# Editing a minibinder against a Chloroflexota VOC family protein

A tryptophan, flanked by a leucine and a phenylalanine, marks a strand near the N terminus of our target, a VOC family protein from Chloroflexota (the sequence may be a single domain of it). The binder is a 91-residue minibinder. Every structure and binding outcome here comes from prediction, and nothing has been measured.

Target: MHTGMLWFDNDPRTTLNVKIQKAMDYYSKKFGRTPDICLVHPSMLDNGKRQVELGNLTIRPYRPVMPGHFWIGVEDQN

Starting binder: MKIETLTEIEGGPLSKKSLEELKKKAEEEFEKIKKEYPKLEKAEFIPKSKNTYIIRAIYKKGKTIEIINIIFRENTSFEHVIKILKWILSQ

The predicted pose of the binder on its target:
Amino acid sequence: MHTGMLWFDNDPRTTLNVKIQKAMDYYSKKFGRTPDICLVHPSMLDNGKRQVELGNLTIRPYRPVMPGHFWIGVEDQN
Amino acid sequence: MKIETLTEIEGGPLSKKSLEELKKKAEEEFEKIKKEYPKLEKAEFIPKSKNTYIIRAIYKKGKTIEIINIIFRENTSFEHVIKILKWILSQ
Repeated sequence: MHTGMLWFDNDPRTTLNVKIQKAMDYYSKKFGRTPDICLVHPSMLDNGKRQVELGNLTIRPYRPVMPGHFWIGVEDQN
Repeated sequence: MKIETLTEIEGGPLSKKSLEELKKKAEEEFEKIKKEYPKLEKAEFIPKSKNTYIIRAIYKKGKTIEIINIIFRENTSFEHVIKILKWILSQ
């Protein structure tokens, strides 16, 4: 089990991908690891997409993550 | 599957409160939240270091979520963490 980071960014001047890249960079600097998963509220994804990729990062909808927030982390390996 | 949530708040350590006082406040809030959101079975405030704590909630049989907050600024980060907890419970 790994600790994820909840990141808040509601800047209207930046795209979702830019926001997530900033959060990934911060996570890597802070924890010394490259994240592989980002959870966001479904309302933040275009056209009801169920999964989006940004490099090696998987972006998935997850309603418990509040809109405007990004849960960034490493998925647990059973 | 467990998902841990960490809220990062930029700033220095709390100068006006100790984690002990914040724990007491959190436990009072958890009792209010349990009444408002019956699916919340248990909530704990777990200090990890002088500027880090976890709020752990059990809110469906066998499911747990943890919110990890690093304290950098006075009070505002705690209220935001509670808002996040309530959001999760309302889903």

In the starting model, the binder's first strand makes backbone hydrogen bonds with target G4 and reaches Y26 and K30 on a target helix. Its second helix lies against target L6, H69 and the loop from R63 to P67. Each round edits the best design so far, which I call the parent.

## Round 1: H80Q

Binder H80, on the second helix, hydrogen bonds to target H69. Swap in H80Q and the binder ends up weaker in the prediction. The variant cannot be placed reliably on the target. Glutamine can hydrogen bond too, so the ring's shape may matter. The parent stays.

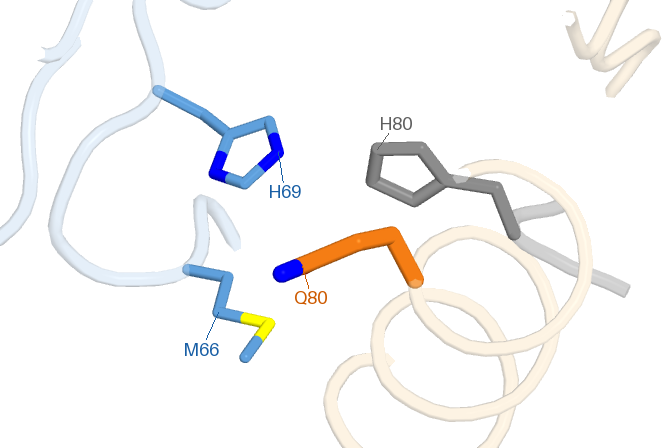
H80Q near target M66 and H69, with the old side chain gray, the new one orange and target residues blue. Here and below, any dashes link polar atoms that lie close in one sampled model; the text goes by what most predictions agree on, which may be fewer bonds.

## Round 2: W87N

On the same helix, binder W87 rests against target H41, P64, M66 and P67 and hydrogen bonds to the R63 backbone. Predicted affinity after W87N is reduced. No dependable pose emerges, probably because a small amide cannot cover the surface an indole does. The edit is dropped.

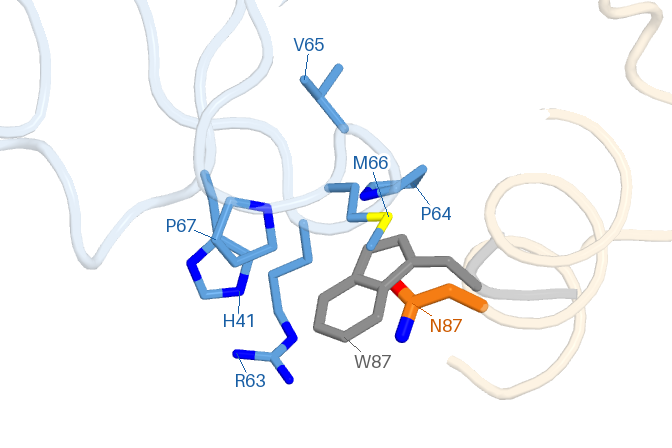
W87N laid onto the parent's pose, with target H41 and R63 through P67.

## Round 3: G11E

Binder G11 sits in the loop after the first strand, without lasting contact with the target. Predicted affinity for the G11E variant goes down, and the parent stays. Its placement is uncertain, and no lost contact explains why. Glutamate may restrict a turn that glycine makes easily.

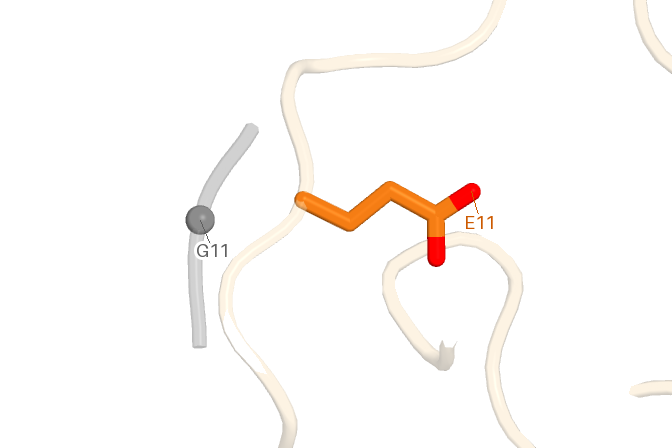
G11E laid onto the parent's pose, with no target residue close enough to draw.

## Round 4: I3V

Binder I3, early in the first strand, leans on target W71. The way I see it, I3V is roughly a non-event for predicted binding. The shorter valine holds no consistent contact, which suggests that this touch on W71 contributes little. The parent keeps isoleucine.

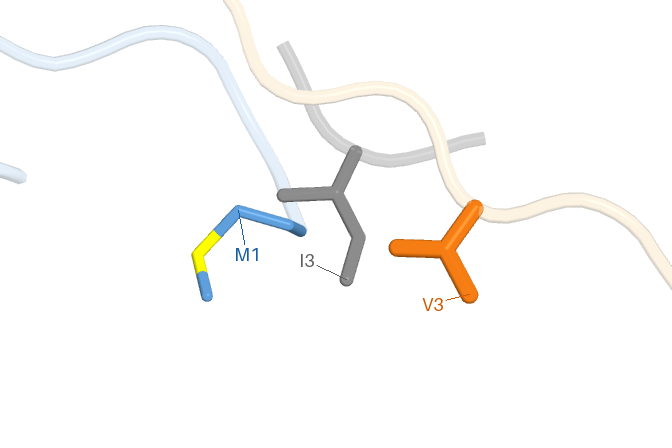
I3V near target M1, with the old binder laid onto the new pose.

## Round 5: E66L and H80F

Binder E66, on the fourth strand, has no regular partner on the target, while H80 bonds to target H69. Put simply, E66L with H80F is predicted to make this binder stick less tightly. The pose is unreliable. Phenylalanine keeps a ring but cannot make histidine's hydrogen bond, though E66L may share the blame. Neither is kept.

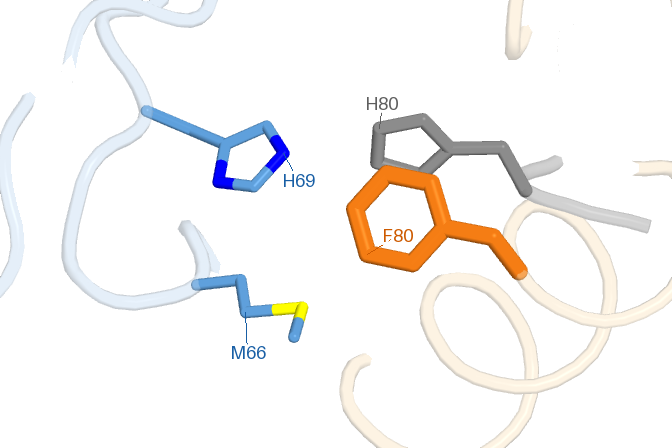
H80F laid onto the parent's pose, with target M66 and H69.

## Round 6: L6F and Q91R

Binder L6 pairs its backbone with target G4, and the terminal Q91 lies against target R63 and P64. Swap in L6F and Q91R and the modelled binder ends up weaker, so both are dropped. There is no trustworthy pose to inspect. Phenylalanine might crowd the paired strands, or arginine might repel target R63.

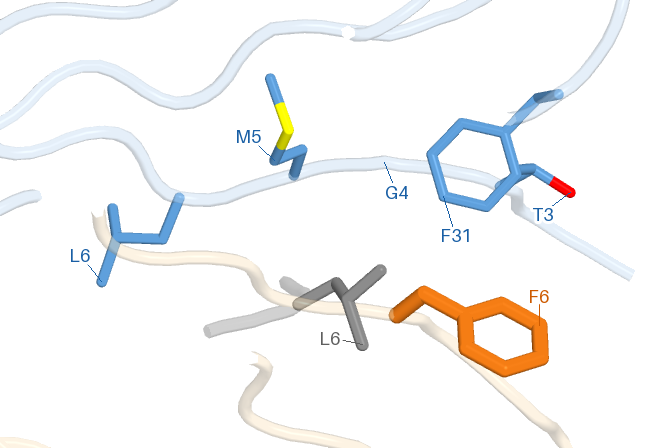
L6F beside target T3, G4, M5, L6 and F31.

## Round 7: K2F

Binder K2, at the start of the first strand, only grazes target M1. Predicted affinity after K2F is greatly improved, and this becomes the parent. The phenylalanine has no stable target contact, but the pose shifts. Binder E8 gains backbone pairing with target G4, while binder E10 pairs with target L6 and lies against M5. I infer an indirect effect, with the hydrophobic residue favoring a better alignment of the strands.

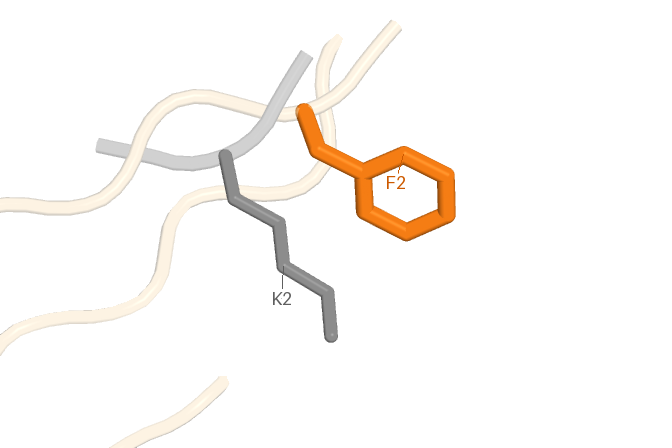
K2F with the old binder laid onto the new pose and no target residue close enough to draw.

## Round 8: G12L and I84M

Binder G12, in the loop, brushes target F8, and I84, on the second helix, sits against target L6. Predicted affinity for the double variant goes down sharply. It finds no convincing pose. Leucine could strain the loop, or flexible methionine could fit less snugly than isoleucine, and I cannot separate the two. The parent stays.

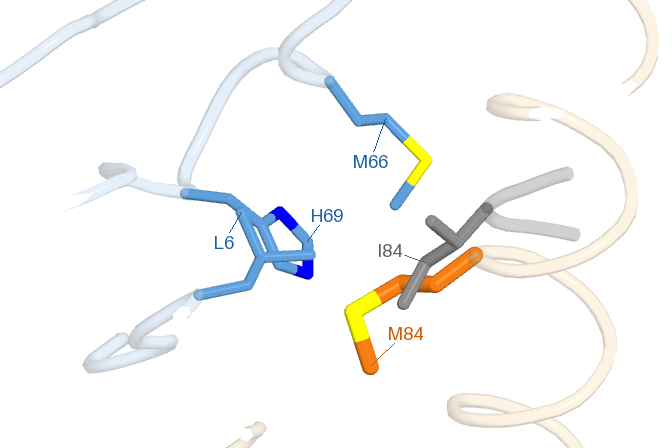
I84M among target L6, M66 and H69.

## Round 9: E8F and G12K

Binder E8 pairs its backbone with target G4 and L6 and forms a salt bridge with K30, while G12 skims target F8. The way I see it, E8F with G12K is a large loss for predicted binding, and neither is kept. The new ring meets target L6 and F8, but the salt bridge and E8's pairing are gone, and K12 holds no contact. In the shifted pose, binder L6 also loses target H2, T3 and G4. Either edit may have pulled the strand out of register.

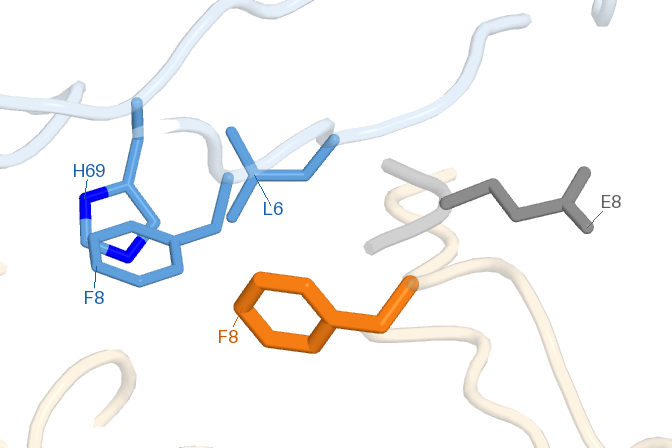
E8F with target L6, F8 and H69, the old binder laid onto the new pose.

## Round 10: W87Y

Binder W87 still spans target H41, P64, M66 and P67 and bonds to the R63 backbone. Put simply, W87Y makes this binder stick far less tightly in the prediction. No reliable pose remains. Since asparagine also fares worse, the site seems to need the indole's breadth and well-placed NH together. Tryptophan stays.

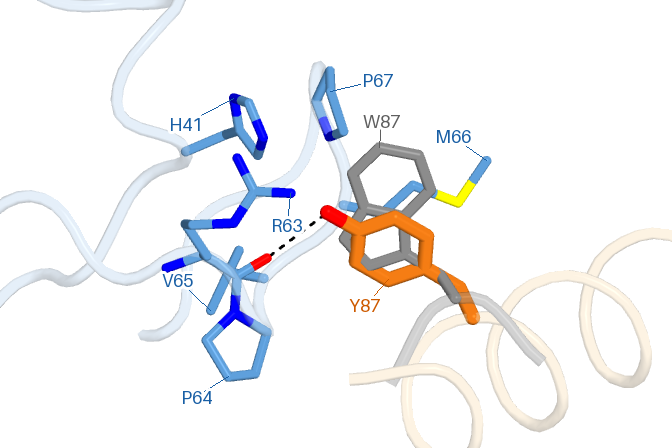
W87Y against target H41 and R63 through P67.

## Round 11: G12A

Binder G12 makes only glancing contact with target F8. Swap in G12A and the binder ends up much weaker in the model, so glycine stays. Alanine has no persistent contact. Binder T5 gains target W71, but binder T7 loses its hydrogen bond to W71, E8 its pairing with G4, and E10 its contact with M5. That much disruption from a methyl group suggests the loop needs glycine's backbone freedom.

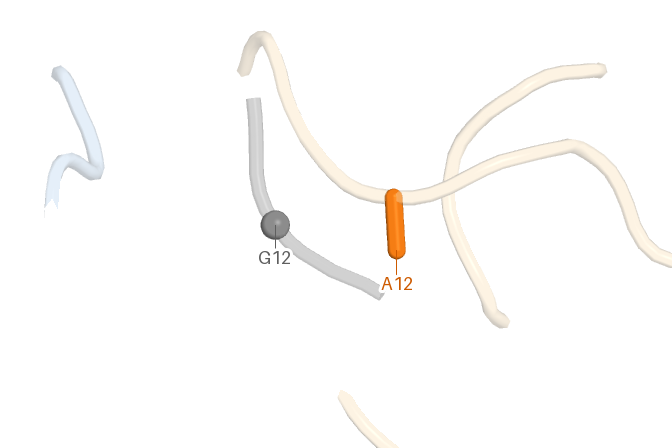
G12A with the old binder laid onto the new pose and no target residue close enough to draw.

## Round 12: F2I and L14K

Neither binder F2, on the first strand, nor L14, in the loop, stays in touch with the target. Computed affinity after F2I and L14K is improved, and both enter the parent. The new side chains make no lasting contact either. However, binder P13 now rests on target F8, and binder R73 no longer sits near the like-charged target K30. Both changes could help, though I cannot credit either edit alone.

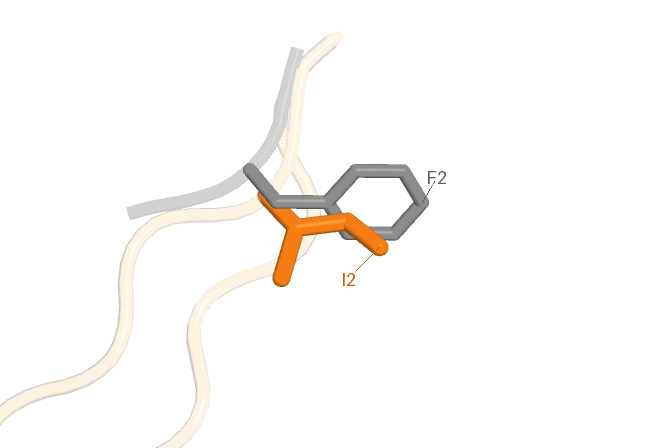
F2I, with no target residue close enough to draw.

## Round 13: P13E

Binder P13 lies against the ring of target F8. Predicted affinity for the P13E variant goes down. Glutamate gives up that contact, and binder L6 loses target M1. Proline probably both stiffens the loop and offers a nonpolar face that suits an aromatic ring. It stays.

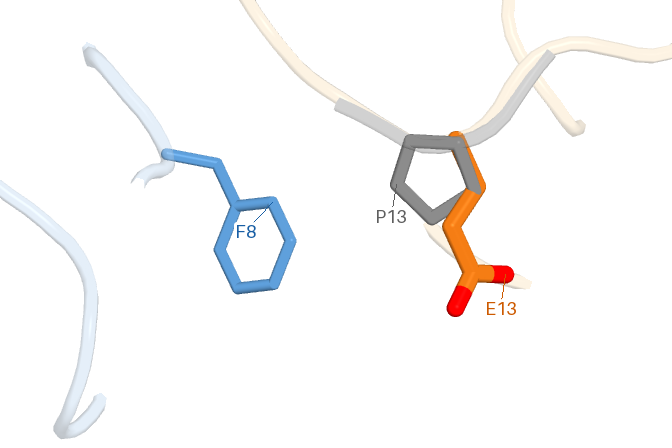
P13E beside target F8.

## Round 14: G11V

In this parent, binder G11 lightly touches target F8. The way I see it, G11V is a heavy loss for predicted binding. Valine holds no contact, and farther along the strand binder E4 and L6 lose target M1 while T5 loses H2. A beta-branched residue may resist the turn and so disturb the whole strand. The edit is dropped.

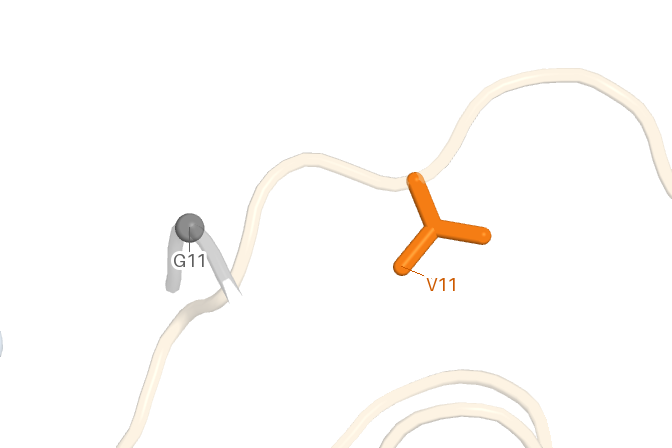
G11V with the old binder laid onto the new pose and no target residue close enough to draw.

## Round 15: I84M and Q91K

Binder I84 contacts target L6, and Q91 contacts target R63 and P64. Put simply, I84M with Q91K is expected to make this binder stick much less tightly. The model cannot settle on a pose. Methionine may fit poorly, or lysine may be repelled by R63, but neither edit is tested alone. The parent stays.

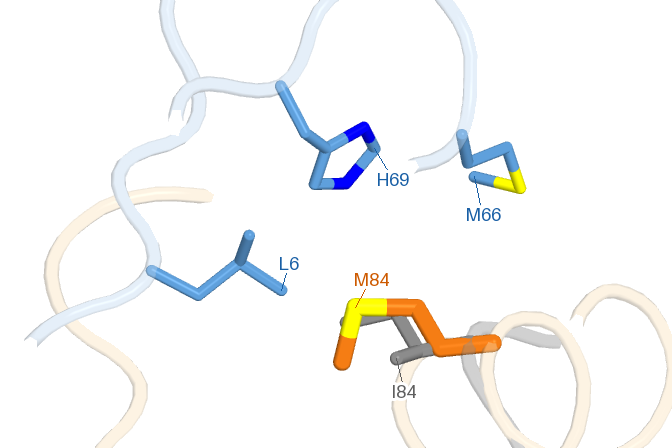
I84M near target L6, M66 and H69.

## Round 16: G12I

Binder G12 is still just within reach of target F8. Swap in G12I and the predicted result is a weaker binder, so the parent stays. Isoleucine, too, merely grazes F8. It costs less than alanine did in an earlier parent, so lost backbone freedom seems a better explanation than bulk.

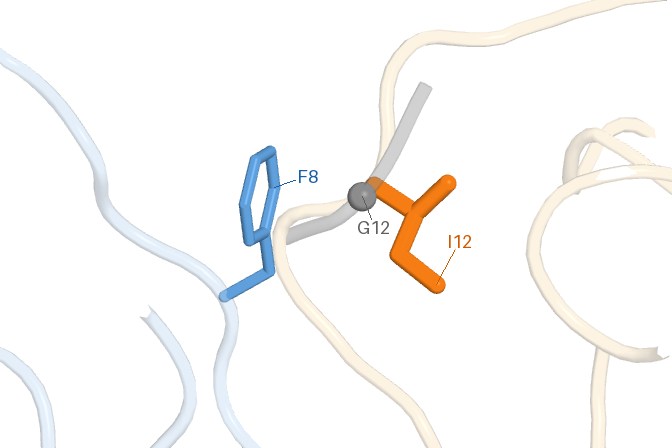
G12I beside target F8.

## Round 17: E10Y and I84P

Binder E10 lies against target M5, W7 and Y26, pairs its backbone with L6 and F8, hydrogen bonds to Y26 and forms a salt bridge with K30. Binder I84 touches target L6. Modelled affinity after E10Y and I84P is greatly reduced, and both are dropped.

Tyrosine keeps the packing and pairing and lies against K30, but loses the salt bridge and the bond to Y26. Proline still touches target L6, and binder K83 gains M66, yet binder H80 loses its bond to H69 and Q91 loses P64. A missing carboxylate and a proline-distorted helix are both plausible causes.

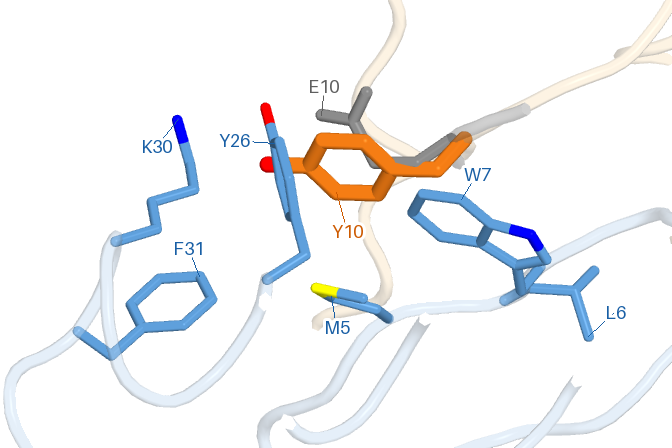
E10Y among target M5, L6, W7, Y26, K30 and F31.

## Round 18: G11N

Binder G11 has only its faint contact with target F8. Predicted affinity for the G11N variant goes up, and it becomes the parent. Asparagine lies against target W7 and hydrogen bonds to the F8 backbone. It also adopts glycine-like backbone angles more readily than glutamate or valine, so it may add these contacts while preserving the turn.

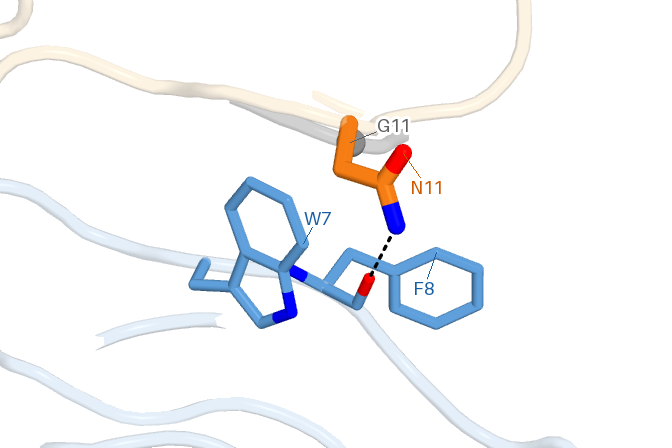
G11N beside target W7 and F8.

## The resulting design

The best design is the round 18 variant, which differs from the start by K2I, G11N and L14K. It is predicted to bind far better than the start, with a confidently modelled interface.

Final binder: MIIETLTEIENGPKSKKSLEELKKKAEEEFEKIKKEYPKLEKAEFIPKSKNTYIIRAIYKKGKTIEIINIIFRENTSFEHVIKILKWILSQ

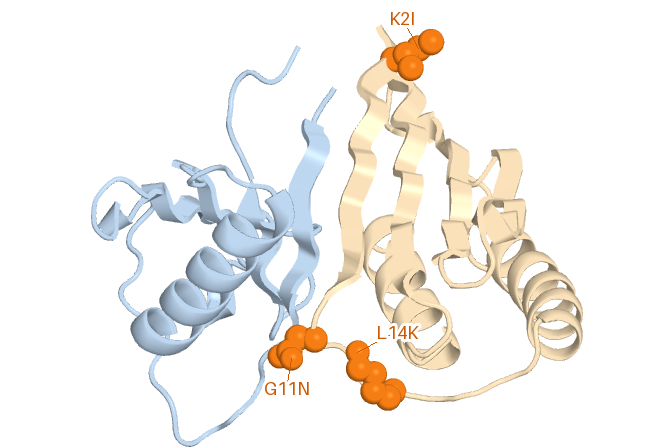
The whole final complex, with the target pale blue, the binder pale orange and side chains that differ from the start as orange spheres.

## What this target wants

The predictions favor a binder strand paired along target H2 to F8, through the backbones of binder E4, L6, E8 and E10. Glutamates at binder positions 8 and 10 suit target K30, and E10 also bonds to Y26. Aromatic replacements there fare badly, though only in paired edits. At binder position 2, a hydrophobic residue is favored over lysine, apparently for indirect reasons.

In the binder's loop, the predictions favor asparagine at 11 against target W7, glycine at 12, and proline at 13 against target F8. They disfavor glutamate or valine at 11, every replacement tried at 12, and glutamate at 13.

On the binder's helix, the models prefer tryptophan at 87 over the target's R63 to P67 loop, where even tyrosine falls well short, and histidine at 80 to bond with target H69. More tentatively, since the evidence comes from paired edits, they favor keeping isoleucine at 84 against target L6 and avoiding a positive charge at 91 beside target R63.